Student: Let's start from the two sequences. The target is a bacterial hydrogenase formation chaperone of the HypC/HybG/HupF family: MCLAIPGKIISFEHLKDSPLMAKVSFGGIVKSVCMDWLPDSQVGDYVMVHVGYAISKVDEDEAEETLRLVKEMENQLNNDLNNN
The starting binder is a nanobody, numbered sequentially along the chain: QVQLVESGGGSVQAGGSLRLSCAASGNTAFILTAGWFRQGPGKEREGVASIRTRNGRTYYTDSVKGRFTISQDNAKNTIYLQMNSLKPEDTAMYFCAGSLIVLRSLGRPEFYAYWGRGTQVTVSS

Computed backbone of the complex, before any changes:
Amino acid sequence: MCLAIPGKIISFEHLKDSPLMAKVSFGGIVKSVCMDWLPDSQVGDYVMVHVGYAISKVDEDEAEETLRLVKEMENQLNNDLNNN
Amino acid sequence: QVQLVESGGGSVQAGGSLRLSCAASGNTAFILTAGWFRQGPGKEREGVASIRTRNGRTYYTDSVKGRFTISQDNAKNTIYLQMNSLKPEDTAMYFCAGSLIVLRSLGRPEFYAYWGRGTQVTVSS
């Protein structure tokens, strides 16, 4: 489980007797992530995730440019496959 | 998978120059920022220089500005660090690193997903 693209916190889950969890979106794919290492995080924050844990906050502008470029690269690959 | 391999380290007298190379192999298209870090004896690892691979924008720590130049050769998947006017304080293990994030600064080590093994640079007075 390597470091990946930044994920955006979309909501928090707080169940009794369980770790603080958040739903985090990675380019539209949503996963549950443990937030115990970043308890001051808020909805809309971008985070780096490693092995199911959020380990660092990422600057909003850096995260958004990263995600834009990743999407652009994915669209180019899809266009190449579809046009051939 | 990305592998990073540094070369070009060695010993040099103060005032001298060295050029470090970092050859990248594997699935390198998603490395959006590449950089050089260094760690001296008893010190924390610190950023030295970084380059945004898609537009060539560079960043440097203050202590190396005007002396060090980071560059890239995308055809060879290689990042360079030209180190001029070397000082004993530049003595360190130098690491090449690659990030999946666009960084608008040197960034912190945890933002870099790939690391080389390091190459030693020793500058004697």
Where does the nanobody sit?

Tutor: Mostly with its third loop, CDR3, against a target helix that is acidic on one side and greasy on the other. In the starting model, binder R52 (CDR2) and R104 (CDR3) form salt bridges with target E65, and R104 also contacts E62. Binder F30 and L32 (CDR1) pack on target M73 and on T66 and L69. Further along CDR3, I101 packs on target P6 and M48, and F111 on M48 and S56. All of this, structures and binding outcomes alike, is computed; none of it has been measured.

Student: Trial 1 changes F to Y at position 30, R to Y at 104, S to T at 105 and Y to F at 112. Does this set strengthen or weaken the complex with the target?

Tutor: It is predicted to weaken it, so the starting design stays. R104 had paired with target E65 and lain against E62, F30 had packed on M73, S105 only grazed E62, and Y112 had no steady contact. The model no longer places the variant reliably. One likely factor is that tyrosine at 104 has no positive charge to offer E65, but four changes came together and none can be singled out.

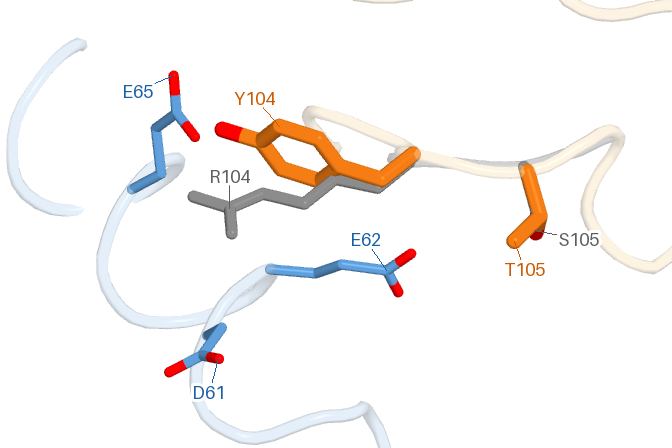
R104Y and S105T laid onto the earlier design's pose, with the old side chains gray, the new ones orange and target residues D61, E62 and E65 blue. Throughout, dashed lines are the polar contacts of just the one model drawn; the discussion ignores those that don't recur across predictions.

Student: Trial 2 changes only F to L at position 111, in CDR3. Could you help me understand its effect on how well the binder recognises the target?

Tutor: Recognition improves, by prediction, and the change is carried forward. F111 packed on target M48 and S56; L111 keeps both and adds V58. Perhaps a smaller, non-aromatic side chain simply suits this patch better. Nearby, R108 gains a salt bridge with target E62 while R104 loses its bridge to E65.

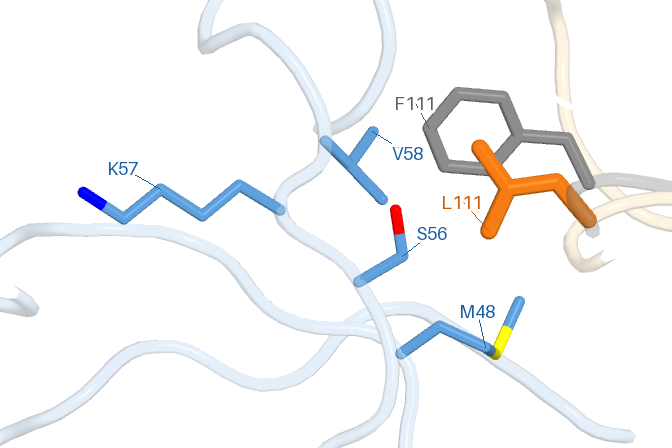
F111L beside target residues M48, S56, K57 and V58.

Student: Trial 3, built on that, changes R to K at position 104 and E to D at 110. Is this variant a gain or a loss for binding, in your view?

Tutor: Seemingly a gain, and a large one in the predictions; both changes are kept. R104 bridged target D59 and D61; K104 bridges D61 and E65, and its backbone still hydrogen-bonds to E62. D110, one carbon shorter than E110, gives up a hydrogen bond to S56 and merely grazes it. R108 loses its bridge to E62, and L111 packs less closely. So the contacts don't clearly account for so big a gain, and the two changes can't be separated.

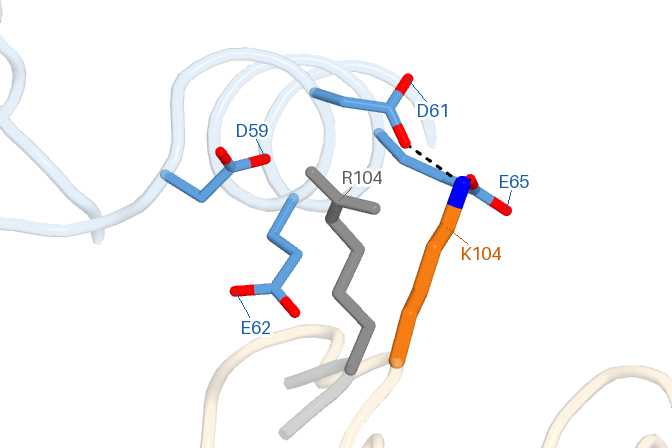
R104K facing target residues D59, D61, E62 and E65.

Student: Trial 4 changes R to Q at position 54, in CDR2, and I to M at 101, in CDR3. True or false: the pair is predicted to boost the binder's affinity for the target?

Tutor: False; predicted affinity stays about level, and the best design so far is unchanged. R54 packed on target M73, whereas Q54 only touches L69. I101 packed on P6, M48, V58 and T66; M101 keeps M48 and V58 and swaps the others for E62 and A63. Both residues at 101 are greasy and similar in size, which may be why the exchange costs little.

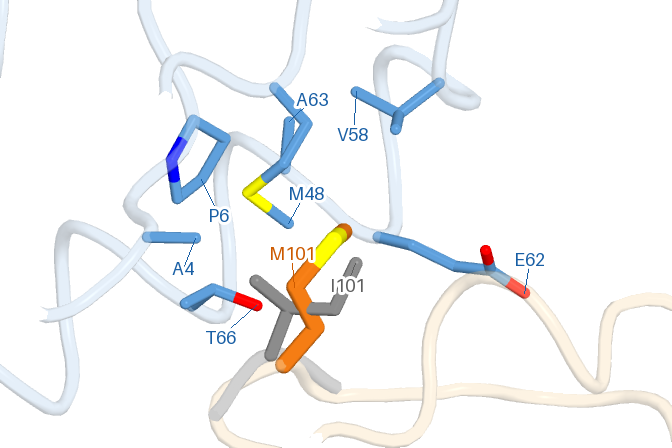
I101M among target residues A4, P6, M48, V58, E62, A63 and T66.

Student: Trial 5 changes K to G at position 104. How would you categorise it: affinity-enhancing, affinity-reducing or affinity-neutral?

Tutor: Affinity-reducing, and severely so in the predictions; K104 stays. That lysine bridges target D61 and E65 and lies against E62. Glycine has no side chain and no charge, so both bridges must go, and the model loses a dependable placement. As this is a single change, the loss belongs to position 104 alone.

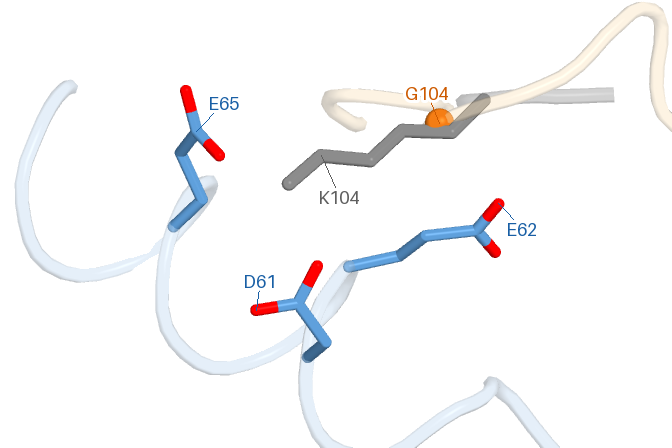
K104G laid onto the earlier design's pose, near target residues D61, E62 and E65.

Student: Trial 6 changes F to I at position 30 and L back to F at 111. True or false: relative to the best design so far, this is predicted to favor binding?

Tutor: False; it is predicted to disfavor binding strongly, and it is dropped. F30 packed on target M73, and I30 finds no steady partner. F111 does pack on M48 and S56, where L111 had made only light contacts, yet R108 loses its hydrogen bond to the backbone of K57. The loss of an aromatic ring at 30 may contribute, but the pair can't be split.

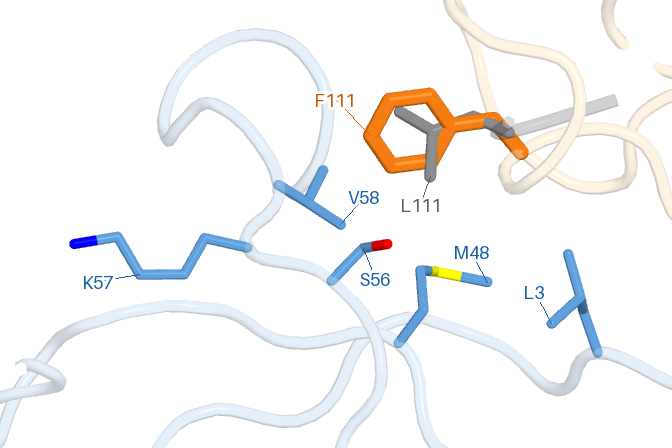
L111F beside target residues L3, M48, S56, K57 and V58.

Student: Trial 7 changes L to M at position 100 and V to L at 102, both in CDR3. Does that strengthen or weaken the complex?

Tutor: It weakens it, heavily, according to the predictions, so the best design so far stands. Oddly, the new side chains touch more: M100 packs on target A4, which L100 only brushed, and L102 adds T66 and L69 to V102's packing on E65. Meanwhile K104 loses its bridge to E65, and L32 and I101 lose their packing on T66. Perhaps the bulkier leucine at 102 crowds its neighbours, though that is a guess about a paired change.

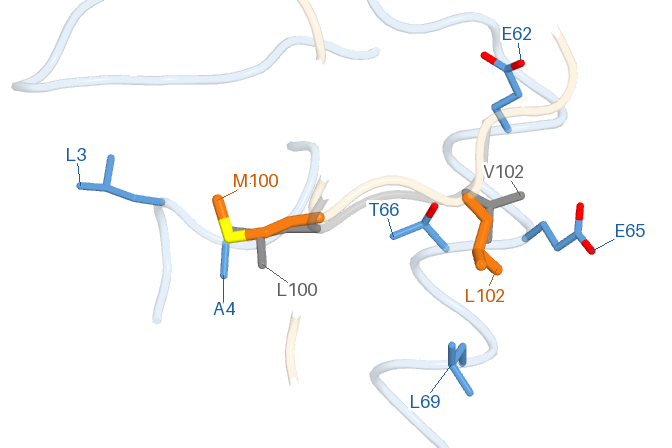
L100M and V102L near target residues L3, A4, E62, E65, T66 and L69.

Student: Trial 8 changes L to F at position 32, V to L at 102, R to Y at 108 and D to F at 110. What is the effect on recognition of the target?

Tutor: Recognition suffers badly in the predictions, and nothing is kept. L32 packed on target T66 and L69, V102 on E65, R108 hydrogen-bonded to the backbone of K57, and D110 grazed S56. The variant has no trustworthy placement, so its new contacts can't be read. Swapping D110 for a large greasy ring beside polar S56 may hurt, but the blame can't be assigned.

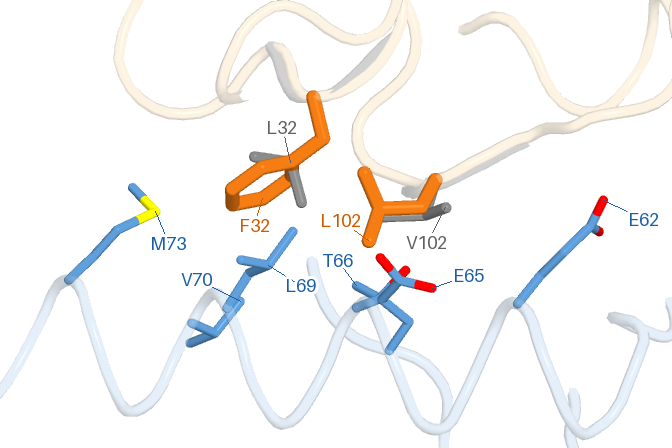
L32F and V102L laid onto the earlier design's pose, near target residues E62, E65, T66, L69, V70 and M73.

Student: Trial 9 changes F to T at position 30, L to V at 32, L to M at 100 and K to R at 104. A gain or a loss for binding?

Tutor: Seemingly a loss, and a large one by prediction; the best design so far remains. F30 and L32 covered target M73, T66 and L69, and both are replaced by smaller side chains, threonine being more polar too. That probably thins the greasy contact. Arginine at 104 keeps the positive charge, but with no reliable pose we can't tell whether it still pairs with D61 and E65.

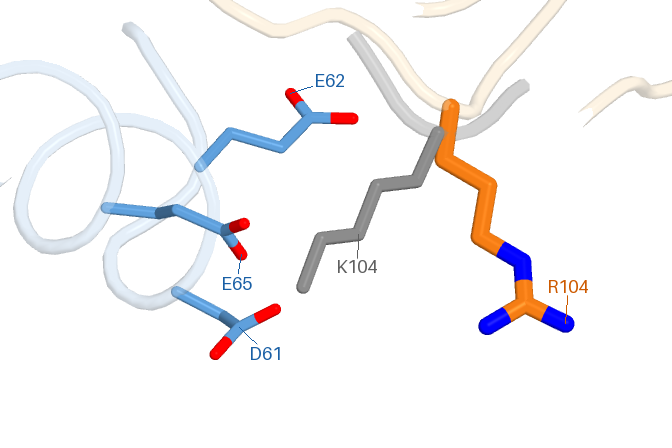
K104R laid onto the earlier design's pose, near target residues D61, E62 and E65.

Student: Trial 10 changes R to I at position 54, L to V at 100, I to V at 101 and L to K at 103. True or false: predicted affinity goes up?

Tutor: False; it goes down sharply in the predictions, and the set is discarded. I101 had packed on target P6, M48, V58 and T66, and R54 on M73, while L100 and L103 made only light contacts. Valine is shorter than either residue it replaces at 100 and 101, so some packing may be lost. A lysine at 103, near acidic E62, should not repel it, so charge offers no explanation here.

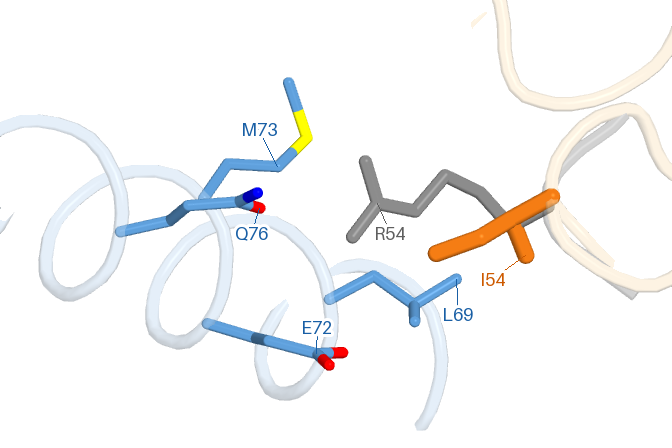
R54I laid onto the earlier design's pose, near target residues L69, E72, M73 and Q76.

Student: Trial 11 changes A to G at position 29, R to T at 52, I to V at 101 and L to D at 103. Enhancing, reducing or neutral?

Tutor: Affinity-reducing, again by a wide margin in the predictions, so none of it is carried forward. R52 had bridged target E65, and uncharged threonine cannot. Aspartate at 103 also brings a negative charge near E62, where repulsion is likely. Both fit the loss, but A29, which touched M73 lightly, and I101 changed too, and the pose is unreliable.

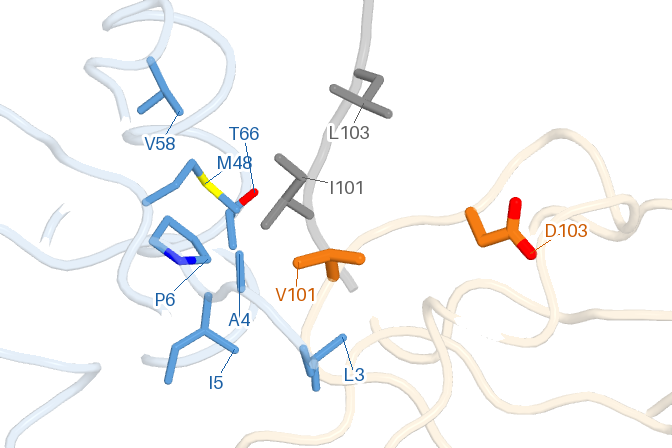
I101V and L103D near target residues L3, A4, I5, P6, M48, V58 and T66.

Student: Trial 12 changes L to F at position 32 by itself. Relative to the best design so far, is it predicted to favor binding, true or false?

Tutor: False; predicted binding is essentially unaffected, and L32 stays for now. F32 keeps L32's packing on target T66 and L69 and extends to V70 and M73, as a larger ring might. Against that, I101 loses its packing on V58 and T66, so the gains and losses may roughly cancel.

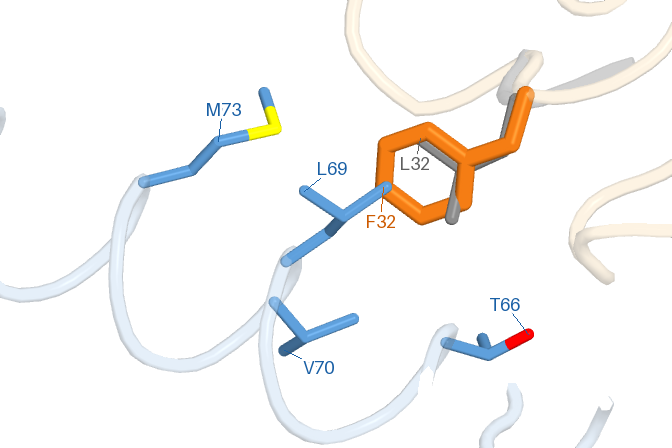
L32F against target residues T66, L69, V70 and M73.

Student: Trial 13 changes L to F at position 100 and L to A at 103. Does the pair strengthen or weaken the complex?

Tutor: It weakens it greatly, by prediction, and is rejected. F100 packs on target L3 and A4, more than L100 managed, and A103 touches E62 as lightly as L103 did. The visible cost is K104's salt bridge with E65. The larger ring at 100 may disturb that neighbour, but the pair leaves this open.

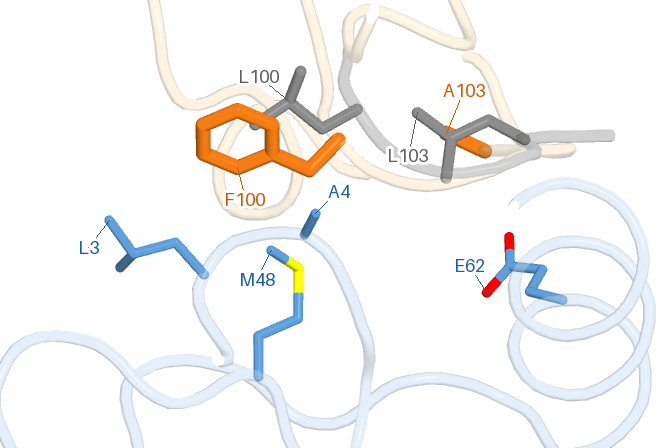
L100F and L103A near target residues L3, A4, M48 and E62.

Student: Trial 14 changes F to Y at position 30 alone. How does it affect recognition of the target?

Tutor: Recognition looks essentially the same in the predictions, and F30 is retained. Both residues pack on target M73. They share an aromatic ring, which probably matters more here than tyrosine's extra hydroxyl.

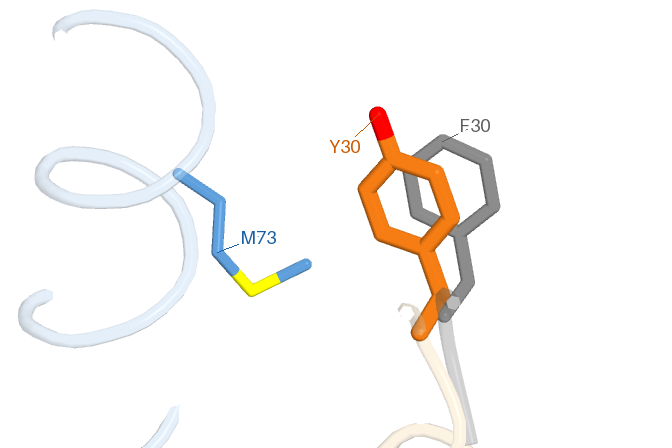
F30Y beside target residue M73.

Student: Trial 15 changes A to L at position 29, L to F at 32, R to Q at 54 and I to M at 101. A gain or a loss?

Tutor: Seemingly a gain, a plain one by prediction, and all four are carried forward. L29 packs on target M73, which A29 barely reached. F32 covers T66, L69, V70 and M73; Q54 now packs on L69; M101 meets M48, V58, E62 and A63. More greasy surface against the helix is a plausible reason. Change 32 alone, and 54 with 101, were neutral earlier, so A29L is the new ingredient, but no trial isolates it.

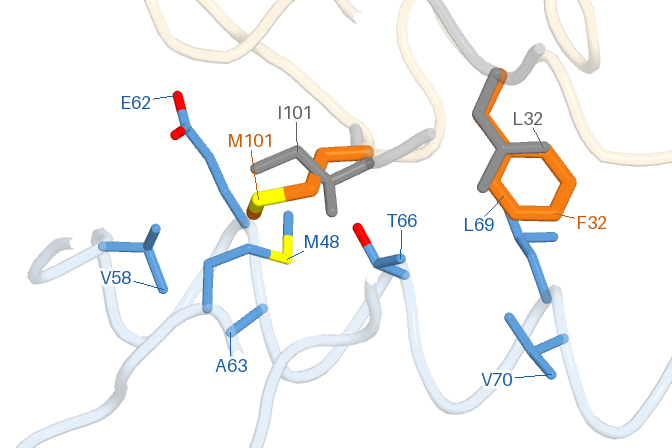
L32F and I101M near target residues M48, V58, E62, A63, T66, L69 and V70.

Student: Trial 16 changes F to Y at position 30 and P to G at 109, in CDR3. True or false: this is predicted to boost affinity?

Tutor: False; predicted affinity falls a long way, and both changes are dropped. Y30 still packs on target V70 and M73, trading E74 for L3, while Q54 loses L69. Position 109 has no steady contact before or after, so contacts explain little. F30Y was neutral alone in an earlier design, which points towards P109G; glycine is more flexible than proline and may loosen the loop.

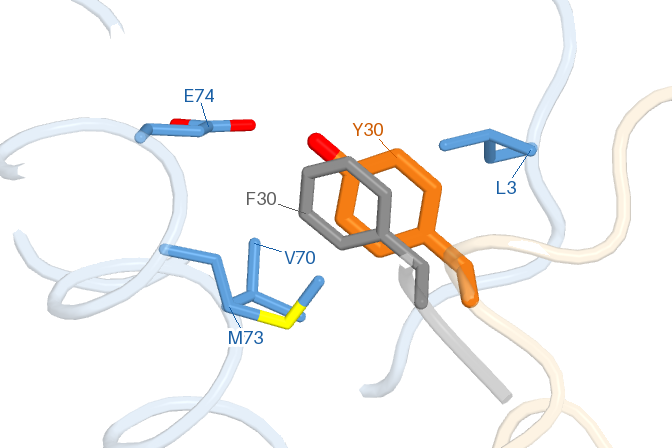
F30Y near target residues L3, V70, M73 and E74.

Student: So which design finishes as the overall best?

Tutor: The one from trial 15, predicted to be far better than the start: QVQLVESGGGSVQAGGSLRLSCAASGNTLFIFTAGWFRQGPGKEREGVASIRTQNGRTYYTDSVKGRFTISQDNAKNTIYLQMNSLKPEDTAMYFCAGSLMVLKSLGRPDLYAYWGRGTQVTVSS
It differs from the start by A29L, L32F, R54Q, I101M, R104K, E110D and F111L.

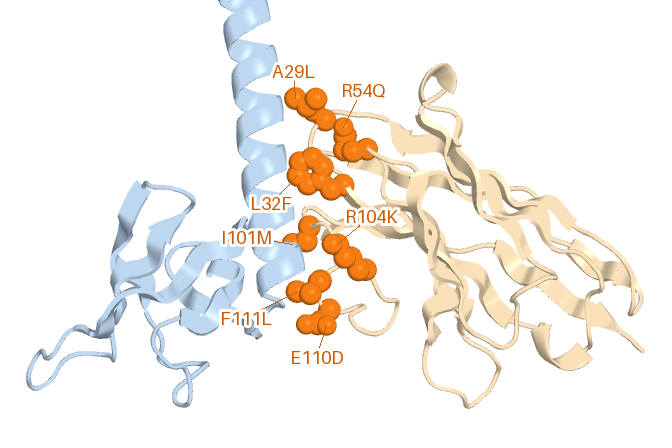
The whole final complex, with the target pale blue, the binder pale orange and the side chains that differ from the start shown as orange spheres.

Student: What, then, does this target want from a binder?

Tutor: The predictions favor positive charge facing the acidic side of the helix. Lysine at 104, near target D61, E62 and E65, is the clearest case, since glycine there is ruinous by itself. Arginine at 52, paired with E65, looks worth keeping, though its loss was only tried in a group.

Against target T66, L69, V70 and M73, they favor greasy bulk: phenylalanine or tyrosine at 30, leucine or phenylalanine at 32, and probably leucine at 29. Near M48 and V58, leucine suits 111, and isoleucine or methionine serves at 101.

Be wary of smaller or polar replacements in the CDR1 patch, of valine at 101, and of any swap at 100, 102 or 103: each appeared only in losing groups, so the suspicion is shared. Keep P109 as well, even though it touches nothing steadily. And don't judge a variant by added contacts alone; trials 7 and 13 gained some and still fared far worse.